Side-chain replacements at an antibody interface with a START-like domain

The surface covered by the binder on the target, a START-like domain-containing protein, combined a helical face bearing aliphatic and charged side chains with neighbouring strands and loops rich in tryptophan and acidic residues. The binder was an antibody Fv. Every structure and binding outcome described here was predicted computationally, and none was measured.

Target sequence: MSDKKKFNLEYEIKSSPRILYSFISEANGLNQWFADKVVYRDQTFTFTWDDEEQKAKLLAAKENKFVRFRWLDDEPQYYFEMEIVQDELTNDVALNITDFATEDTIAERKLIWDNQIDYLFGVIGA

Starting Fv: VH: QVQLVQSGAEVKKPGASVKVSCKASGYTITDSYMNWVRQAPRQGLEWMGMIKPEDGKTRYAQKFKDRVTMTRDTSTSTVYMELSSLRSEDTAVYYCARALNKDGLGKTDYWGQGTLVTVSS VL: DIVMTQTPLSLSVTPGQPASISCRSSESLANKRGILLFYWYLHKPGQPPQLLIYLYFLRFSGVPDRFSGSGSGTDFTLKISRVEAEDVGVYYCMQSVKRPYTFGGGTKVEIK

In silico complex, binder last:
């Protein structure tokens, strides 16, 4: 039994919510930054890194707002979520990450997210 | 409380085969990979390959691919490494070691106690 | 195969003094996402190897904060701020960016 804790990250992204949503919600979009290969079938994403597959179920999505996933090998209470937030005054767009990790692995998860988001910046021209 | 317990030491003649077992407890073996690493006397660590217990898929180091077979029995939470056509150079301590492969960034964190295999005529 | 070269081959250290171990790889250890797949292990006498540092700088659970890792694409360093008697053993670097996974030749740390 794991004792994972919720944590949050925020990244400023120079993109429209619509474009960003396509990169976080669609297999073709995720394939450009999140994993080496992405296949979507029957509400399940299959992500491949270094020839190794991991599967996540799509739990919920709202167009231009957020997507939520659960790794199939995780307990049901855990998930990861990518939420798009736009500042009403500046139109600045942020991507908010909600994820779960044990207290001693949160730094590892942040490192992974930081590097993945840096790749996303490169792909979308931010 | 992750624990990897390996089978006992073995003495073999050149040309024989050895099969080392590694029984896992404290976690679900289908959630991870298992590496096999050996260390010959007064030598460094040498990676032999890995198995994914979920589906039995293996990746072998080229040096060993014609002589090594890695298998698993998920009902007993056990993985196996078999090395055939043994030579004196195969005298080593053989380790199983769990690899957590989350997001393709697996780490080898827990190791078995090691199994000494001695190959002598 | 990626060659991992460790220096020095051995260290004799007075207890309480710092130690530094270097490892250089023959190729970049960054994967497609720019993450450096580099690790430090300690092999104490009579015990299996134990993970100290993963992803080049992250301490594994239970590892004291006197251990720290740093590095870049091909050059990596393990530092022990104050060596203690239980730190004796052989330190190995390792990479998992490209199969076969390879280890450095080891650095033996002793107390003098």
């Amino acid at each position: 039994m794991s004792d994972k804790k919720k944590f949050n990250l925020e990244y400023e992204i120079k993109s429209s919510p619509r474009i960003l949503y396509s990169f976080i919600s669609e297999a073709n979009g995720l394939n450009q930054w999140f994993a080496d290969k992405v296949v979507y079938r029957d509400q399940t994403f299959t992500f491949t890194w270094d020839d190794e597959e991991q599967k996540a179920k799509l739990l919920a999505a709202k167009e231009n707002k957020f997507v939520r996933f659960r790794w199939l090998d995780d307990e049901p209470q855990y998930y990861f979520e990518m939420e798009i937030v736009q500042d009403e005054l500046t139109n600045d767009v942020a991507l908010n990450i909600t994820d779960f990790a044990t207290e001693d692995t949160i730094a590892e998860r942040k490192l992974i997210w930081d590097n993945q988001i840096d790749y996303l910046f490169g792909v979308i021209g931010a | 409380q992750v624990q990897l317990v390996q089978s006992g030491a073995e003495v073999k003649k050149p040309g024989a085969s050895v099969k080392v077992s590694c029984k896992a407890s404290g976690y679900t073996i289908t959630d991870s990979y298992m590496n096999w690493v050996r260390q010959a006397p007064r030598q460094g660590l040498e990676w032999m390959g890995m198995i994914k217990p979920e589906d039995g898929k293996t990746r072998y180091a080229q040096k060993f691919k014609d002589r090594v077979t890695m298998t698993r029995d998920t009902s007993t939470s056990t993985v196996y490494m078999e090395l055939s056509s043994l030579r004196s150079e195969d005298t080593a301590v053989y380790y199983c070691a769990r690899a957590l492969n989350k997001d393709g960034l697996g780490k080898t964190d827990y190791w078995g106690q090691g199994t000494l295999v001695t190959v002598s005529s | 195969d990626i060659v991992m070269t460790q220096t020095p081959l051995s260290l004799s250290v007075t207890p309480g003094q710092p130690a530094s171990i270097s490892c250089r790889s023959s190729e970049s250890l960054a994967n497609k996402r720019g993450i450096l797949l580099f690790y430090w292990y300690l092999h104490k006498p009579g015990q299996p190897p134990q993970l100290l540092i993963y992803l080049y700088f992250l301490r594994f659970s239970g590892v004291p904060d006197r251990f720290s890792g740093s590095g870049s694409g091909t050059d990596f360093t393990l530092k022990i701020s104050r060596v203690e008697a239980e730190d004796v053993g052989v330190y190995y670097c390792m990479q998992s960016v490209k199969r076969p996974y390879t280890f450095g030749g080891g650095t033996k740390v002793e107390i003098k």

Heavy- and light-chain residues carry the prefixes H: and L:, while target residues have no prefix. Numbering runs sequentially along each chain and follows no antibody scheme. Each design was made from, and compared with, the best design up to that point, termed the template.

1. H:K107Q + L:I35V was predicted to be strongly deleterious, and the starting Fv remained the template. H:Lys107 had formed a salt bridge with Glu108, and L:Ile35 had rested against Asn115. The design could not be placed reliably on the target. Loss of the charge, of some aliphatic bulk, or of both may have been responsible.

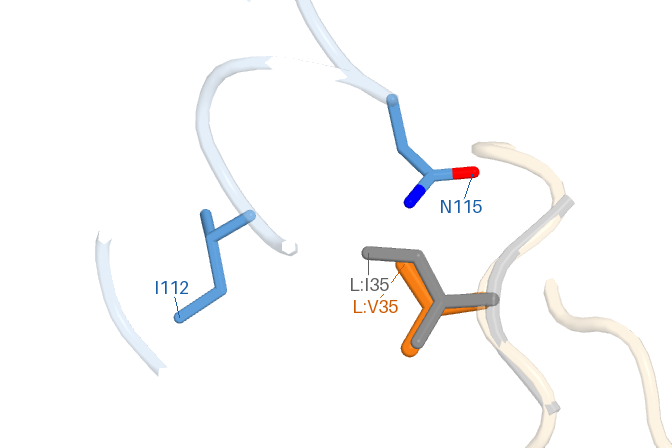
L:I35V overlaid on the template's pose near Ile112 and Asn115, with the old side chain gray, the new one orange and target residues blue, as in all close-ups. The close-ups each come from a single predicted structure, whose polar contacts are dashed; the description keeps to bonds found in a majority of the models.

2. With H:K102H, the modelled interface deteriorated sharply. H:Lys102, in CDR-H3, had only grazed Gln54, Trp71, Asp73 and Arg109, yet histidine left no dependable binding mode. Such marginal contacts did not explain the size of the effect, and lysine was kept.

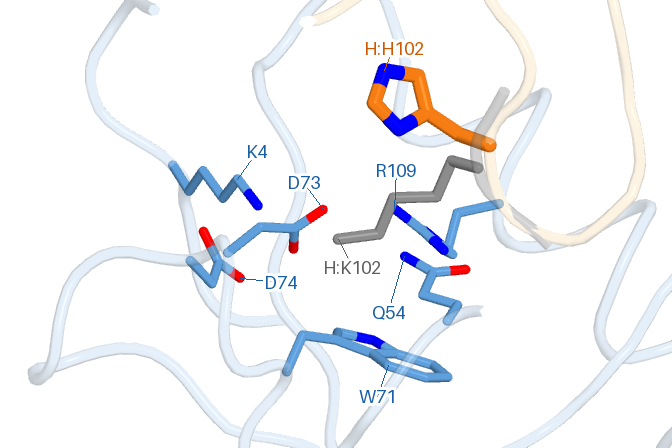
H:K102H with Lys4, Gln54, Trp71, Asp73, Asp74 and Arg109 of the target.

3. H:Y33N + H:K102M + L:L37R was deleterious in the prediction and was set aside. H:Tyr33 had hydrogen-bonded to Glu52 and lain against it, whereas H:Lys102 and L:Leu37, the latter near Asp50, had made only glancing contact. The new orientation was uncertain. Removal of the tyrosine was a plausible cause, although it was not tested alone.

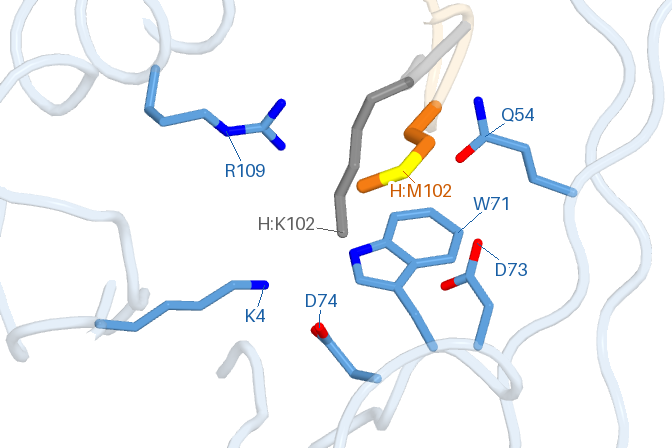
H:K102M overlaid on the template's pose near Gln54, Trp71, Asp73 and Arg109.

4. With H:N101F + H:D103E, the modelled interface improved greatly, and this design became the template. H:Phe101 only brushed Glu52, against which the asparagine had packed, and the backbone hydrogen bond to Gln54 passed from H:101 to H:103. H:Glu103 preserved the aspartate's contact with Trp49 and salt bridge with Arg109 and also reached Trp71, probably through its extra methylene. L:Arg33 gained a hydrogen bond to Gln116. Neither replacement could be credited separately.

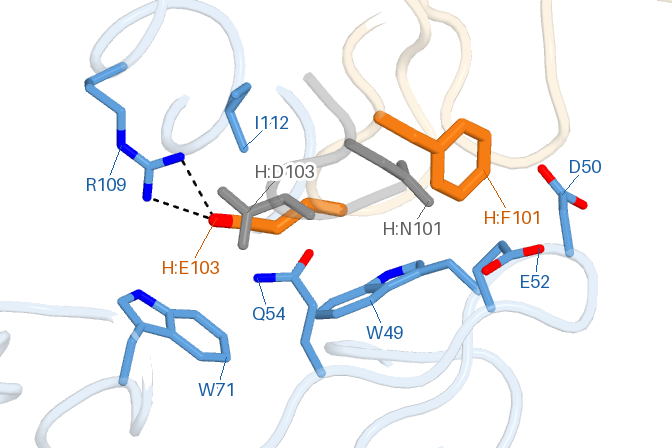
H:N101F + H:D103E beside Trp49, Glu52, Gln54, Trp71 and Arg109.

5. H:E103P + H:G104V + L:I35F was predicted to be neutral and was not carried forward. H:Pro103 exchanged the glutamate's interactions for packing against Ile112, and H:Val104 found no stable partner where glycine had skimmed Trp49 and Asp50. Among other shifts, L:Lys32 lost a salt bridge with Asp36. The larger L:Phe35 added Leu111 and Ile112 to the existing Asn115 contact, which may have offset these losses.

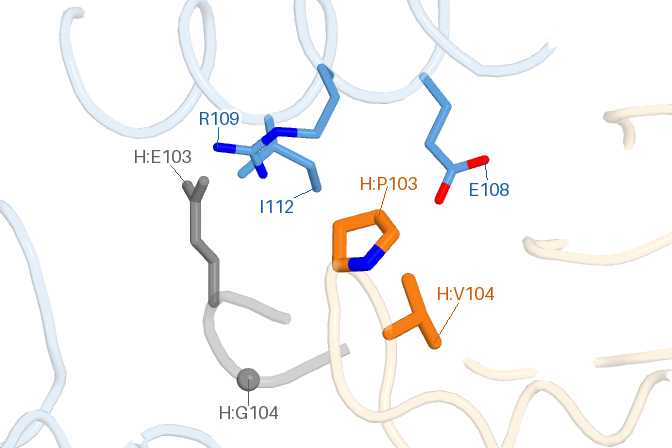
H:E103P + H:G104V near Glu108, Arg109 and Ile112, with the template overlaid on the new pose.

6. H:K102F + H:E103A left the modelled interface about as favourable as before, so the template stood. Phenylalanine removed a positive charge from beside Arg109 and packed against Trp71, Arg109 and Ile112. H:Ala103 retained Trp49 and the backbone bond to Gln54 but gave up Trp71 and the salt bridge. A gain at one position may have balanced a loss at the next.

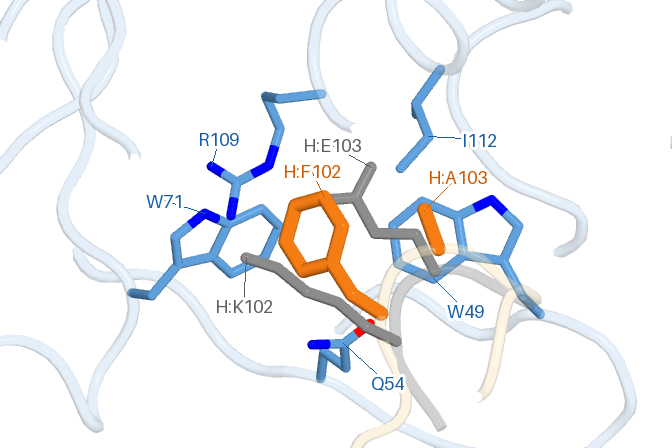
H:K102F + H:E103A among Trp49, Gln54, Trp71, Arg109 and Ile112.

7. The single replacement H:E103M was predicted to be neutral, and glutamate stayed in the template. Methionine maintained the contacts with Trp49, Trp71 and Gln54 and extended to Phe34, Ile112 and Trp113. Fitting a flexible, nonpolar chain among these largely aromatic residues appeared to be worth about as much as the forfeited salt bridge with Arg109.

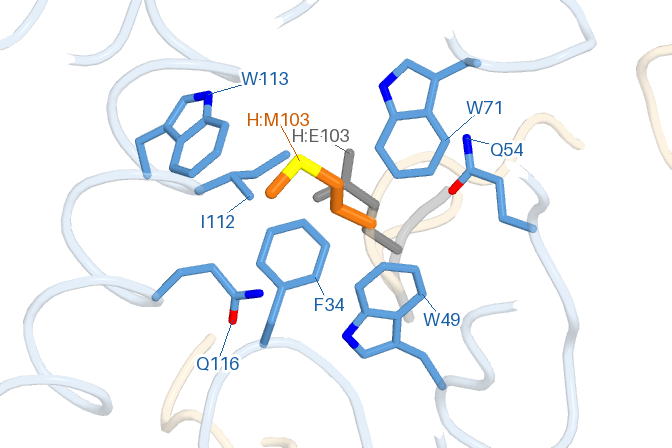
H:E103M with Phe34, Trp49, Gln54, Trp71, Ile112, Trp113 and Gln116.

8. With H:E103A alone, the modelled interface deteriorated, and the design was dropped. Alanine touched Trp49 and Ile112 and held the backbone bond to Gln54, but it neither reached Trp71 nor paired with Arg109. Because the same replacement had been tolerated alongside H:K102F in design 6, the phenylalanine had probably compensated there.

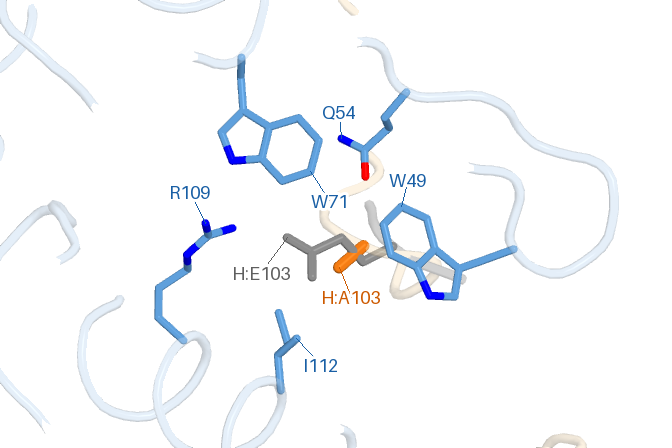
H:E103A beside Trp49, Gln54, Trp71, Arg109 and Ile112.

9. The framework replacement L:Y54L was predicted to be highly deleterious and was not retained. L:Tyr54 had both packed against Glu108 and hydrogen-bonded to it. No trustworthy complex emerged with leucine, which lacks the ring and the hydroxyl, suggesting that this contact outside the CDRs helped to position the Fv on the helix.

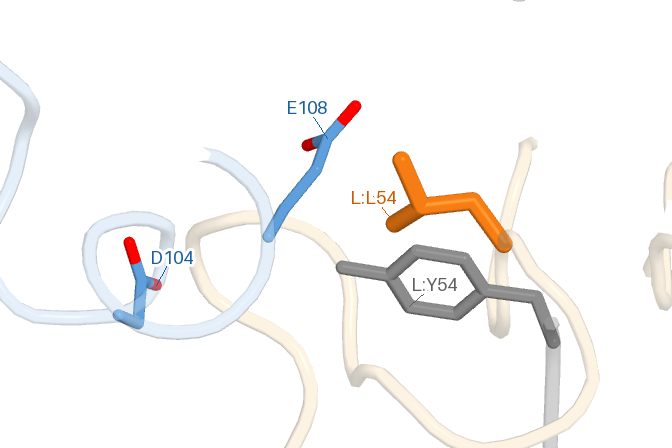
L:Y54L with Asp104 and Glu108 of the target.

10. H:E103G caused a marked deterioration of the modelled interface, and the template was unchanged. Of the glutamate's interactions, only the backbone bond to Gln54 survived, and the binder shifted on the target. Together with the milder alanine result, this implied that the backbone bond needed support from a side chain lying against the tryptophans.

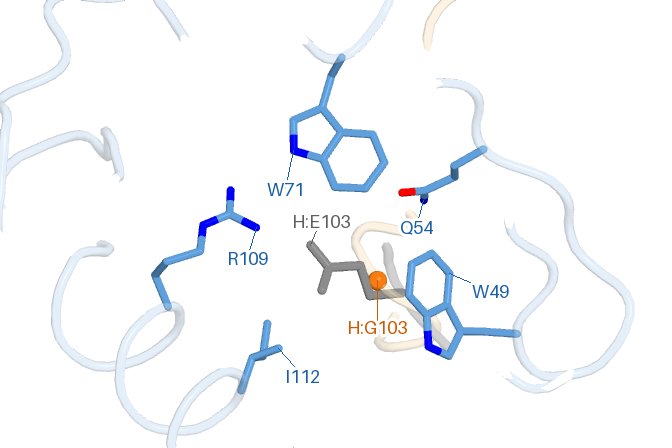
H:E103G near Trp49, Gln54, Trp71, Arg109 and Ile112.

11. In CDR-H2, H:K52S was computed to be strongly deleterious, so lysine was retained. H:Lys52 had formed a salt bridge with the target's Glu52, which a short, uncharged serine could not reproduce. The design had no well-defined placement, consistent with a need for positive charge opposite this acidic stretch.

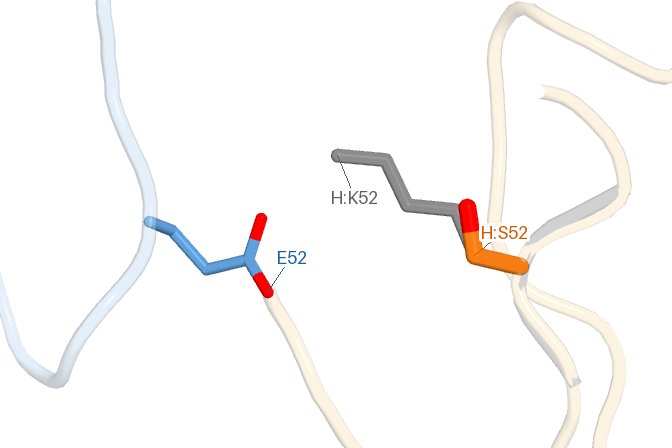
H:K52S overlaid on the template's pose beside the target's Glu52.

12. H:D31K + H:K102H + H:E103M was predicted to be strongly beneficial and supplied the new template. Whereas H:Asp31 had lacked a steady partner, H:Lys31 packed against Asp73, hydrogen-bonded to its backbone and formed a salt bridge with Glu75. H:His102 replaced a like-charge approach to Arg109 with hydrogen bonds to Gln54 and Arg109 and packing against Trp71 and Arg109. H:Met103 traded the salt bridge for added contact with Phe34, Ile112 and Gln116. Methionine alone had been neutral, and histidine strongly deleterious in the starting Fv, so the gain probably arose from H:Lys31, from the altered surroundings of the histidine, or from both.

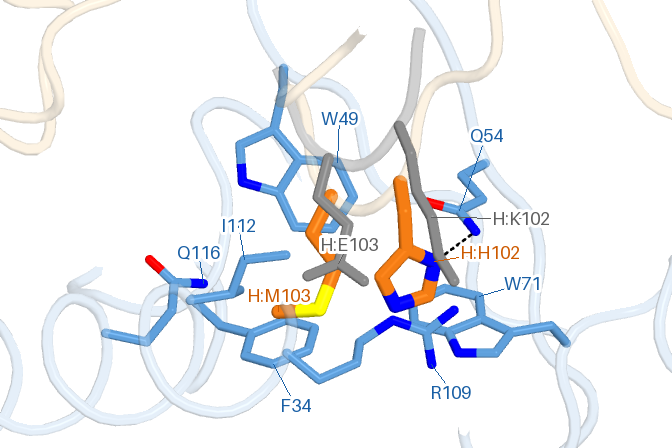
H:K102H + H:E103M among Phe34, Trp49, Gln54, Trp71, Arg109, Ile112 and Gln116.

13. With H:Y33L + H:G104L + L:L55I, the modelled interface deteriorated, and none of the replacements was kept. H:Leu104 gained packing against Trp49, Ile112 and Gln116, but H:Leu33 lost the tyrosine's hydrogen bond and scarcely reached Glu52. L:Ile55 lacked even the leucine's faint contact with Glu108 and Leu111. The loss at Glu52 may have outweighed the added hydrophobic contact, although the effects were not separated.

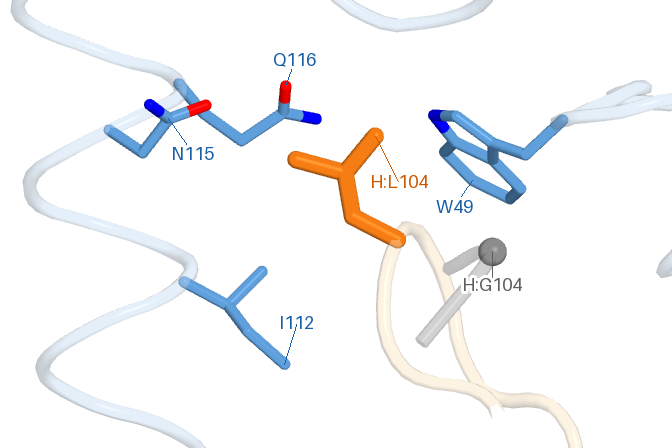
H:G104L with Trp49, Ile112, Asn115 and Gln116.

14. H:M103P + L:N31R was predicted to be severely deleterious and was discarded. H:Met103 had lain among the aromatic residues and bonded to Gln54 through its backbone, while L:Asn31 had hardly met Asp50. No reliable arrangement was obtained. Proline lacks both methionine's reach and a backbone NH, but it had been tolerated with different partners in design 5, so the context or the new arginine may also have mattered.

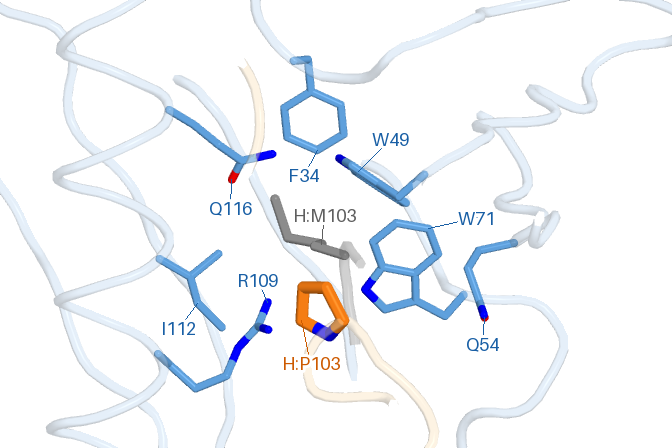
H:M103P beside Phe34, Trp49, Gln54, Trp71, Arg109, Ile112 and Gln116.

15. H:L105V improved the modelled interface and was taken into the template. Valine packed against Ile112 as leucine had done, and the differences lay elsewhere. H:Met103 gained contact with Trp113, L:Arg33 with Gln116 and L:Ile35 with Ile112, while H:His102 lost its hydrogen bond to Arg109. The shorter side chain may have let the neighbouring loops settle closer to the helix.

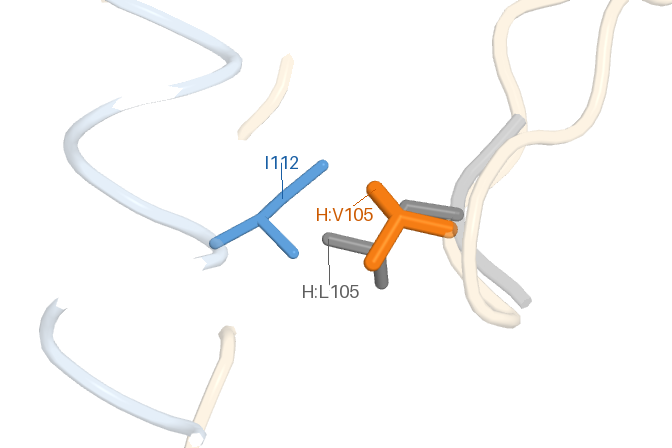
H:L105V next to Ile112 of the target.

16. L:Y56G was neutral in the prediction and was not adopted. Neither tyrosine nor glycine at this CDR-L2 position touched the target consistently, which probably explained why the ring was dispensable. Elsewhere, H:His102 regained its hydrogen bond to Arg109 without evident benefit.

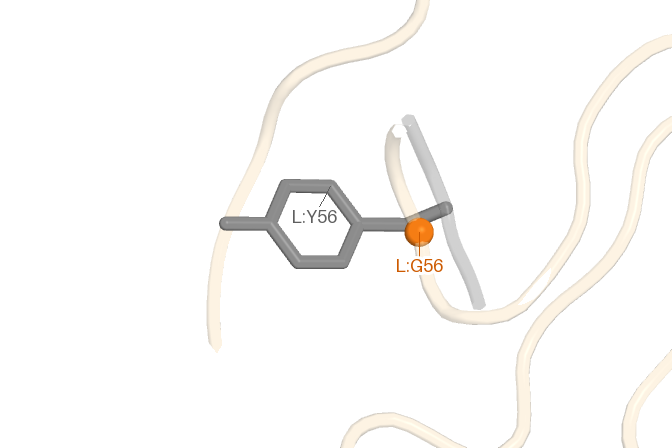
L:Y56G, with no target residue near enough to be drawn.

Design 15 was the best overall and was predicted to be far better than the starting Fv. It carried H:D31K + H:N101F + H:K102H + H:D103M + H:L105V with an unchanged light chain, and its interface was modelled with confidence.

Final Fv: VH: QVQLVQSGAEVKKPGASVKVSCKASGYTITKSYMNWVRQAPRQGLEWMGMIKPEDGKTRYAQKFKDRVTMTRDTSTSTVYMELSSLRSEDTAVYYCARALFHMGVGKTDYWGQGTLVTVSS VL: DIVMTQTPLSLSVTPGQPASISCRSSESLANKRGILLFYWYLHKPGQPPQLLIYLYFLRFSGVPDRFSGSGSGTDFTLKISRVEAEDVGVYYCMQSVKRPYTFGGGTKVEIK

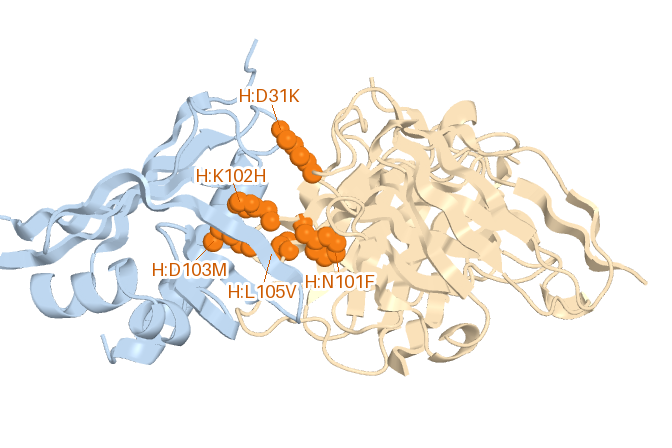
The whole final complex, with the target pale blue, the binder pale orange and side chains that differ from the start shown as orange spheres.

Taken together, the predictions favoured a long side chain at H:103, lying against Trp49 and Trp71 with its backbone bonded to Gln54. Methionine, which also reached Phe34, Ile112 and Trp113, and glutamate, which paired with Arg109, served about equally in a direct comparison. A ring at H:102 suited Trp71 and Arg109, though only in combination with other replacements, and valine was preferred to leucine at H:105 against Ile112.

Around this centre, the models favoured cationic or hydrogen-bonding partners for the acidic rim: H:Tyr33, H:Lys52, H:Arg59 and L:Arg99 for Glu52, H:Lys107 and L:Tyr54 for Glu108, H:Lys31 for Asp73, and L:Lys32 and L:Arg33 for Asp36. Of these, only H:Lys52 and L:Tyr54 were tested singly. The predictions argued against losing either of them, against glycine or an uncompensated alanine at H:103 and, less directly, against giving up H:Tyr33 or H:Lys107.